A histidine on the face of a helix is the most distinctive residue of this site. The target is an HPt domain from Idiomarina, a type of domain that uses a histidine to relay phosphoryl groups, and the binder is a 93-residue minibinder. None of these designs has been made or assayed, so structures and outcomes alike are computed.

Target sequence: MAEKSAIDTELLQQYVDTLGVEGVNSTLATFDGIIQSYAQLLHQAAKSRNEDELRKQAHKVKGACGSVGLTELSKLMEKVEKDEWEWPVAERLLIEWADAVIPHRRQIDAWLAEHH

Starting binder: NLVTDAEVVATVDELIDAAEKSGKKIGKLLLVAAIGFFFAQFGDDKDFRDINVDNPLDDLIDYFDRKAKKLSDPTVKRIYRRIRDAYKVLRAQ

Predicted starting complex, target first:
């Protein structure tokens, strides 16, 4: 059975091999510092019903999440960026993303602890 | 803002460094990551909506070179040039 992984361990291992665990933790700290801004930008675009702005922000958030190996969060933002949706669907995707951030981000720390 | 511009630039520079030391496949992933962090902090470039690991390296090099020439902010200009040069390193592998 193929399960979808919340995190991209191939990318994370490459980070560890080239940056060391300390470098990975520094990169993750930077992500953690800007993640709340992502939530606010997405929220503001949705509150304003500004579809073009929401899709632009979703593209950036998709890239940022993918940057640290948060593959499911990245996939949620791809849907917001590229799918044809009505606003109730977009809002549900944003809620799902917001709810998943902390538990998926914690999986990276668990993976690092198991392998380093 | 919970993170400073300098902290983001430092992270972006570290990702670019790692990409230059990596094989072509992983290096491309790390550069897309660096671009994502950079644009999250320093602004939107609508042209980047389609940047991914499958873009031809020559197109990425040309893009970042041309954009860097038009930029006035030295921090943004420097990072665009760093990304251009890292893609050149990957192309040479």
């Amino acid at each position: 059975m193929a399960e979808k992984s919340a995190i991209d361990t191939e990318l994370l291992q490459q980070y560890v091999d080239t940056l060391g665990v300390e470098g990975v933790n520094s990169t993750l700290a930077t992500f953690d510092g800007i993640i709340q801004s992502y939530a606010q930008l997405l929220h503001q675009a949705a509150k304003s019903r500004n579809e073009d702005e929401l899709r632009k922000q979703a593209h950036k958030v998709k890239g940022a999440c993918g940057s640290v190996g948060l593959t499911e969060l990245s996939k949620l933002m791809e849907k917001v960026e590229k799918d044809e949706w009505e606003w109730p669907v977009a809002e549900r995707l944003l809620i799902e993303w917001a709810d998943a951030v902390i538990p998926h981000r914690r999986q990276i720390d668990a993976w690092l602890a198991e392998h380093h | 803002n919970l993170v400073t511009d300098a902290e983001v630039v430092a992270t972006v520079d570290e990702l670019i460094d790692a990409a230059e030391k990596s094989g072509k496949k992983i290096g491309k992933l790390l550069l897309v990551a660096a671009i994502g962090f950079f644009f999250a902090q320093f602004g939107d470039d609508k042209d980047f909506r389609d940047i991914n690991v499958d873009n031809p390296l020559d197109d990425l090099i040309d893009y970042f070179d041309r954009k860097a020439k038009k930029l006035s902010d030295p921090t943004v200009k420097r990072i665009y040039r760093r990304i251009r040069d890292a893609y050149k390193v990957l192309r040479a592998q």

Each step edits the parent sequence, meaning the best design so far, and is judged against it.

Problem: What does V3Y do in the binder's opening loop?

Solution: It ranks lower and is dropped. V3 rests against target T30, G33 and I34, whereas the tyrosine variant cannot be placed reliably. The space against this helix may be too shallow for a ring.

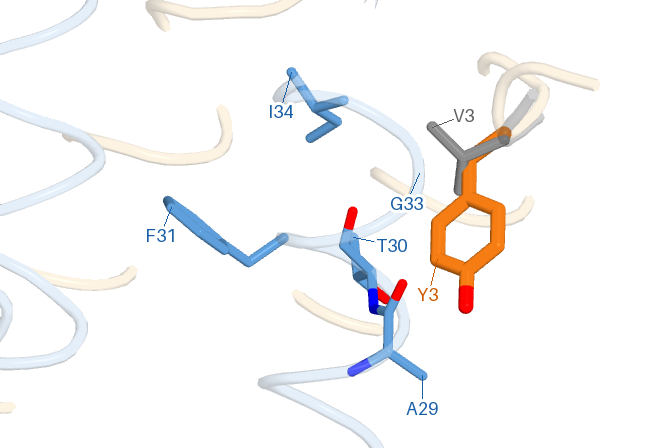
V3Y beside target T30, G33 and I34, with the old side chain gray, the new one orange and target residues blue. Throughout, dashed lines are the polar contacts of just the one model drawn; the discussion ignores those that don't recur across predictions.

Problem: How does T11K/L29E, one edit in each of the binder's first two helices, fare?

Solution: It underperforms badly in silico and is discarded. Binder T11 touches target T27 and hydrogen-bonds to T30, while binder L29 grazes target L11. The variant has no dependable pose. Lysine may fit poorly between the threonines, but either new charge could be responsible.

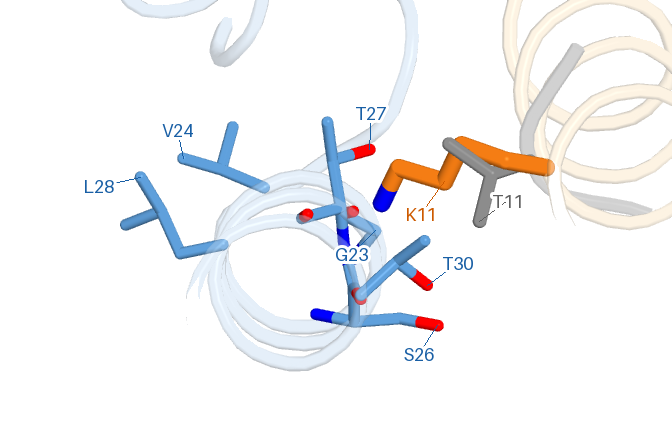
T11K laid onto the earlier design's pose, near target S26, T27 and T30.

Problem: What follows from L15Y/A40M, in helices 1 and 2?

Solution: The ranking hardly moves, so the parent sequence stays. Binder L15 meets target Y15; the new tyrosine keeps that contact, reaches target L19 and hydrogen-bonds to T27. Binder A40 touches target Y38, and methionine adds I34, I35 and A64. Binder T11 and F37 lose packing against target T30, which may offset the gains.

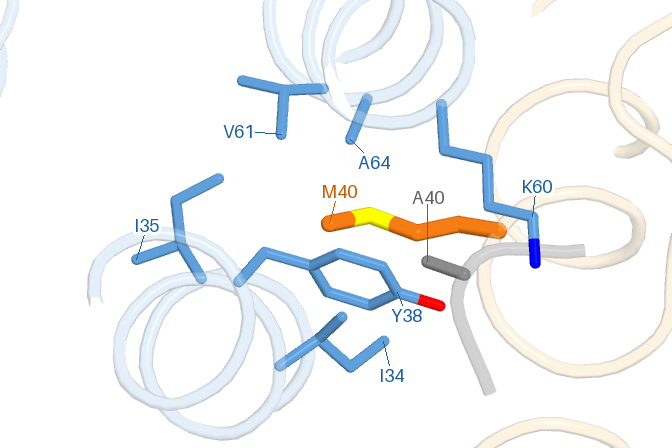
A40M among target I34, I35, Y38 and A64.

Problem: How does V3F compare with the parent sequence?

Solution: It is predicted to impair binding severely, and valine stays. No trustworthy pose replaces valine's fit against target T30, G33 and I34. Both aromatic rings do poorly here, which suggests that bulk is the trouble, more than tyrosine's hydroxyl.

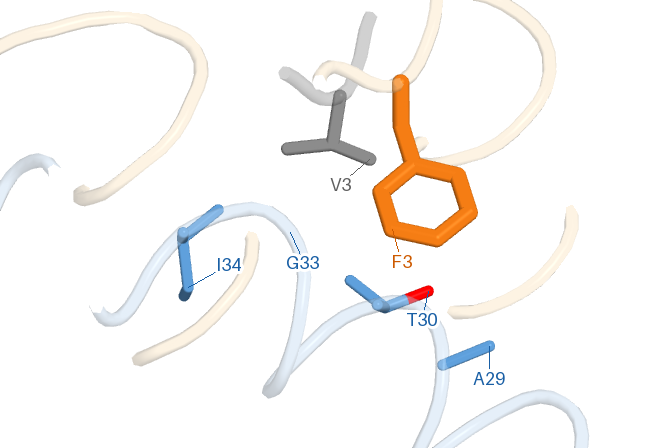
V3F near target T30, G33 and I34.

Problem: What happens with L15Q in helix 1?

Solution: The design ranks far lower and is set aside. Leucine lies against target Y15, while the glutamine variant has no clear placement. Since tyrosine is tolerated alongside A40M, this position probably needs a substantial nonpolar surface, which an amide lacks.

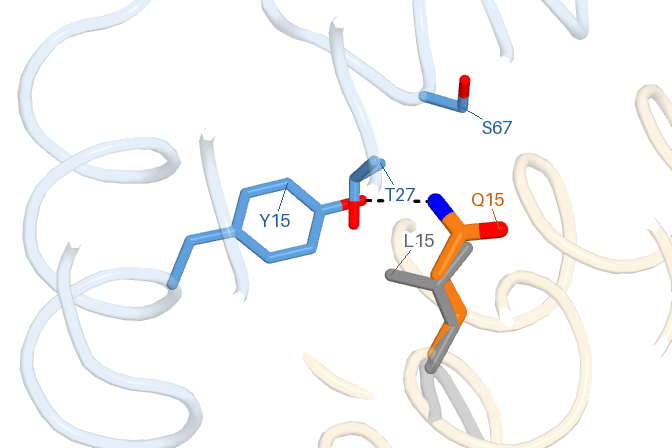
L15Q with target Y15, T27 and S67.

Problem: What comes of F39E/F48R, in helix 2 and the following loop?

Solution: The pair outperforms the start by a wide margin in silico and becomes the parent sequence. Position 39 only skims target K60 with either side chain. Binder F48 hardly reaches target H59, whereas arginine lies along both K56 and H59. Binder D45 gains contact with target K56 and binder D50 forms a salt bridge to target K62, though binder R49 loses its packing on H59. A better-seated loop is a plausible cause, but neither edit is tried alone.

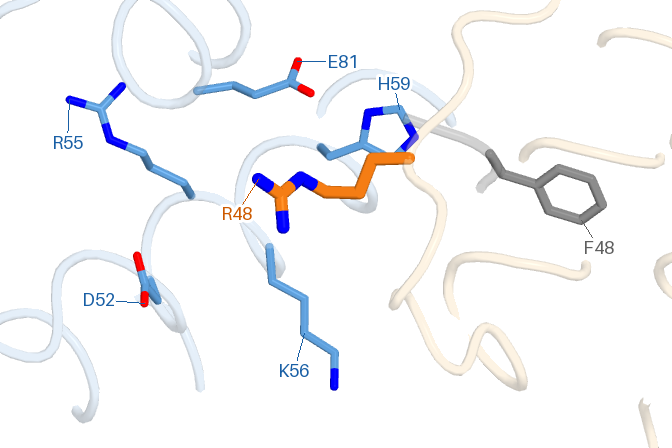
F48R near target R55, K56 and H59.

Problem: What is the effect of F37L in helix 2?

Solution: It is predicted to improve binding greatly and is carried forward. Phenylalanine touches target T27, F31, I34, S67 and V68. Leucine keeps F31, I34 and S67 and adds A64, while binder L15 gains target L19. The smaller hydrophobic side chain may let the helix settle more comfortably into this patch.

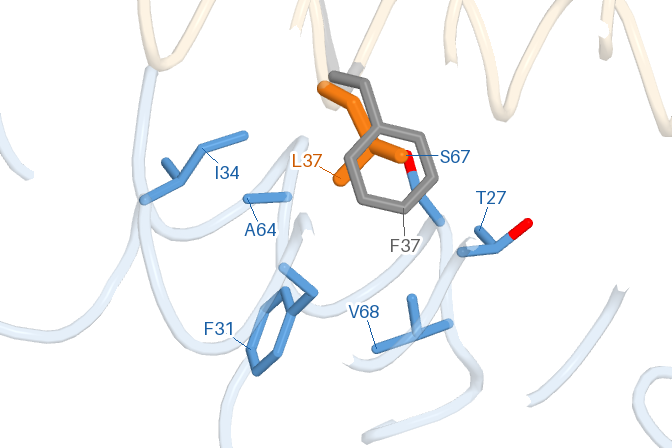
F37L among target F31, I34, A64 and S67.

Problem: How does A40M behave alone in this parent sequence?

Solution: It ranks about level, and alanine stays. Methionine retains the backbone hydrogen bond to target Y38 and packs against I34, I35, Y38, K60 and A64. However, binder A33 loses its hold on target S67, and binder T11 its packing on target T27. Filling one space seems to cost contacts elsewhere.

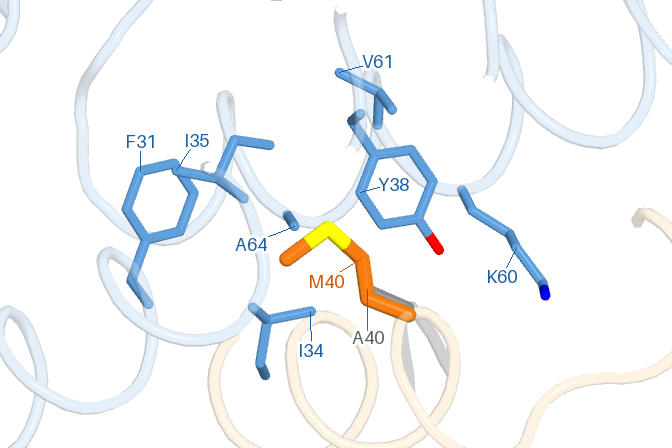
A40M with target I34, I35, Y38, K60 and A64.

Problem: What does N1H/A33D do at the N-terminus and in helix 2?

Solution: Predicted binding is essentially unchanged, and neither edit is kept. Position 1 brushes target G33 and Q36 either way. Aspartate preserves alanine's contacts with target S67 and adds a hydrogen bond to target Y15, a gain perhaps cancelled by the cost of partly burying a charge.

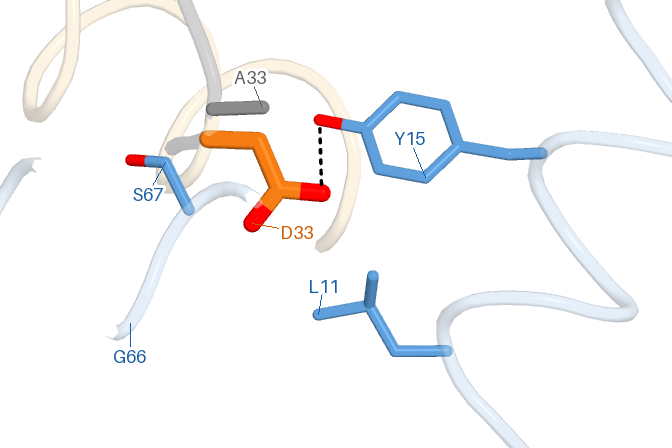
A33D near target Y15 and S67.

Problem: Where does L2F, in the opening loop, rank?

Solution: It roughly ties with the parent sequence, which stands. Leucine and phenylalanine both make only glancing contact with target Q36, so the ring apparently has little to engage.

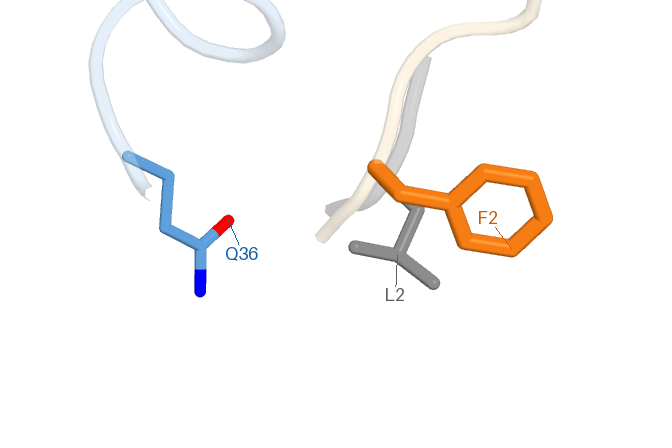
L2F beside target Q36.

Problem: How does L29T/Q41L, both in helix 2, turn out?

Solution: It underperforms in silico and is not retained. Binder L29 packs against target L11, whereas threonine merely skirts L11, Q14 and Y15. Position 41 trades a faint contact with target I34 for one with Y38. Lost hydrophobic packing at 29 is a likely cause, though the edits are not separated.

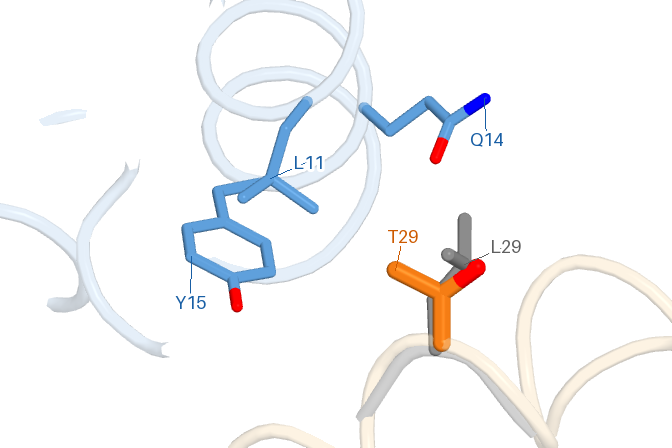
L29T near target L11, Q14 and Y15.

Problem: What does the loop edit R49N bring?

Solution: The rank holds steady, and arginine remains. Both side chains scarcely reach target H59, suggesting a peripheral position in this parent sequence. Binder R48 picks up target R55, while binder L30 loses target L19.

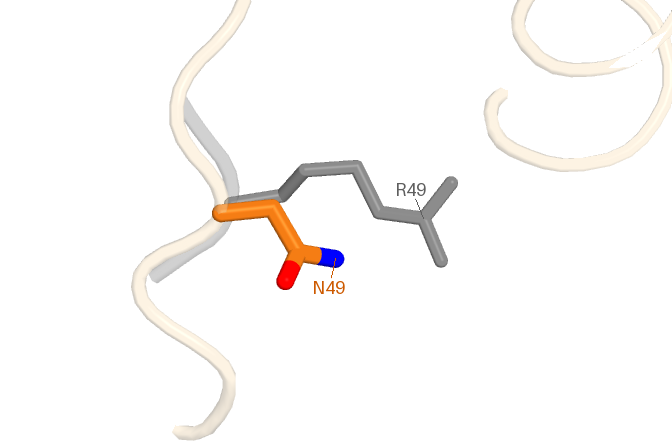
R49N, with no target residue close enough to be drawn.

Problem: What results from L37F/R48Q, in helix 2 and the loop?

Solution: This pair is predicted to impair binding, so L37 and R48 stay. Phenylalanine spreads onto target T27, T30 and V68 and gives up A64. Glutamine still touches target K56 and H59, adding a hydrogen bond to the K56 backbone. Farther off, binder L15 and L30 lose target L19, and binder L29 loses target L11. The earlier F37L step points to the ring as the cause, leaving glutamine's share unclear.

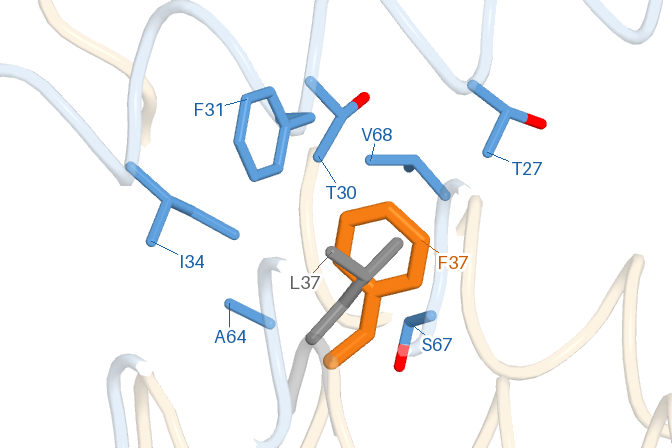
L37F among target T27, T30, F31, I34 and V68.

Problem: How does A33L fare in helix 2?

Solution: It ranks higher and becomes the parent sequence. Alanine contacts only target S67. Leucine gives up the backbone hydrogen bond there but spans target Y15, T27 and S67. Binder L29 gains target Q14, while binder L37 loses S67. Nonpolar packing across the tyrosine ring and the threonine probably outweighs those losses.

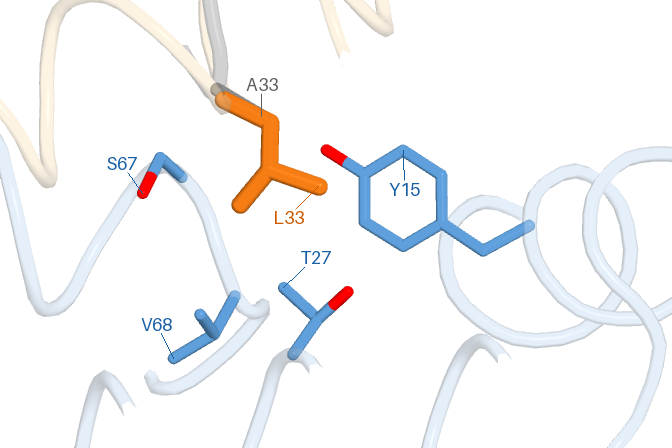
A33L with target Y15, T27 and S67.

Problem: What does A40D do in helix 2?

Solution: It ranks far lower and is rejected. Alanine's backbone hydrogen bond to target Y38 gives way to a side-chain bond and packing. In the loop, binder G43 loses its hydrogen bond to target K60, and binder R48 leaves target K56 and comes near the likewise positive K60. Because methionine is tolerated, the likely fault is a charge in largely nonpolar surroundings, together with the disturbed loop.

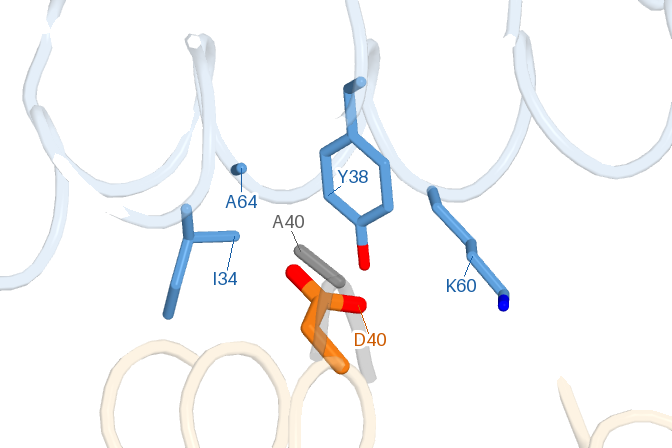
A40D near target I34, Y38, K60 and A64.

Problem: How does L33Y compare?

Solution: The two perform alike in silico, and leucine is retained. Tyrosine keeps target Y15, T27 and S67, adds V68 and hydrogen-bonds to T27, while binder L15 shifts from target L19 to T27. Either large side chain seems to cover this patch adequately.

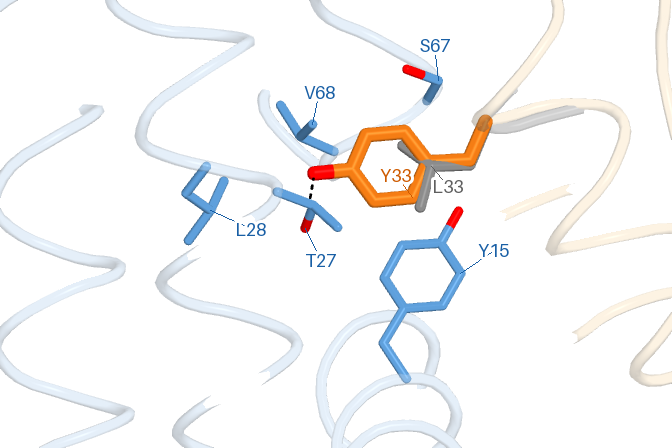
L33Y among target Y15, T27, S67 and V68.

Problem: What happens with L2Y/L29V, in the opening loop and helix 2?

Solution: No real change in binding is predicted, and the parent sequence stands. Position 2 stays at the fringe, near target Q36. Valine exchanges leucine's contacts with target L11 and Q14 for one with Y15, apparently an even trade.

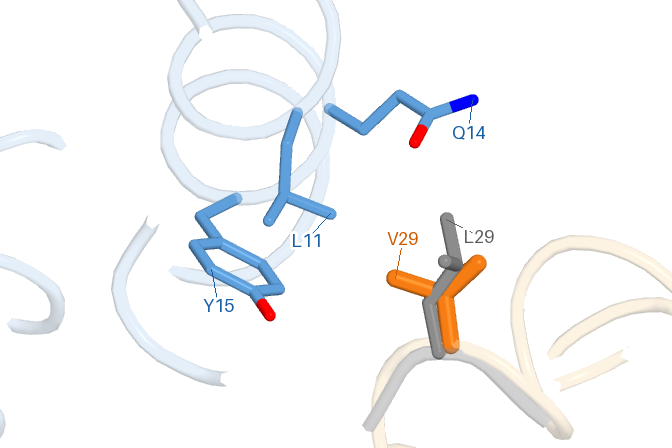
L29V beside target L11, Q14 and Y15.

The best design overall carries A33L/F37L/F39E/F48R. It ranks far higher than the start, and its interface is predicted with confidence.

Final binder: NLVTDAEVVATVDELIDAAEKSGKKIGKLLLVLAIGLFEAQFGDDKDRRDINVDNPLDDLIDYFDRKAKKLSDPTVKRIYRRIRDAYKVLRAQ

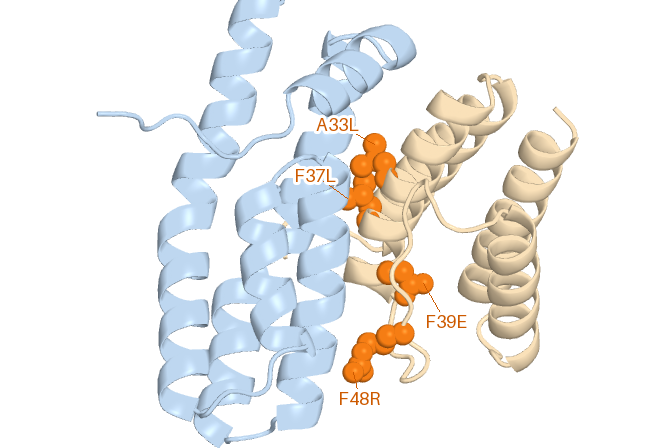
The final complex, with the target pale blue, the binder pale orange and side chains that differ from the start as orange spheres.

The predictions favor a binder that lays a fitted hydrophobic face across the target's helices. At its center, binder position 37 prefers leucine to phenylalanine against target F31 and I34, and position 33 prefers leucine or tyrosine to alanine across target Y15, T27 and S67. Binder L15, L29 and L30 extend this face over target L11, Y15 and L19. Binder position 3 suits a compact valine against target G33 and I34, and binder T11 supplies a hydrogen bond to target T30. Alanine is enough at position 40, beside target Y38.

Around target H59, the favored surface is polar. Binder R48, introduced together with E39, lies along target K56 and H59. Binder D44 forms a salt bridge with target K56, and binder D50 with target K62 and K82. Binder positions 1, 2 and 49 appear indifferent to the edits tried.

The predictions disfavor aromatic rings at binder position 3, glutamine at 15 and aspartate at 40. Lysine at 11 and polar residues at 29 are also suspect, though seen only in paired edits. Extra contacts alone do not raise the rank, so a larger side chain is best judged by what its neighbors lose as well as by what it gains.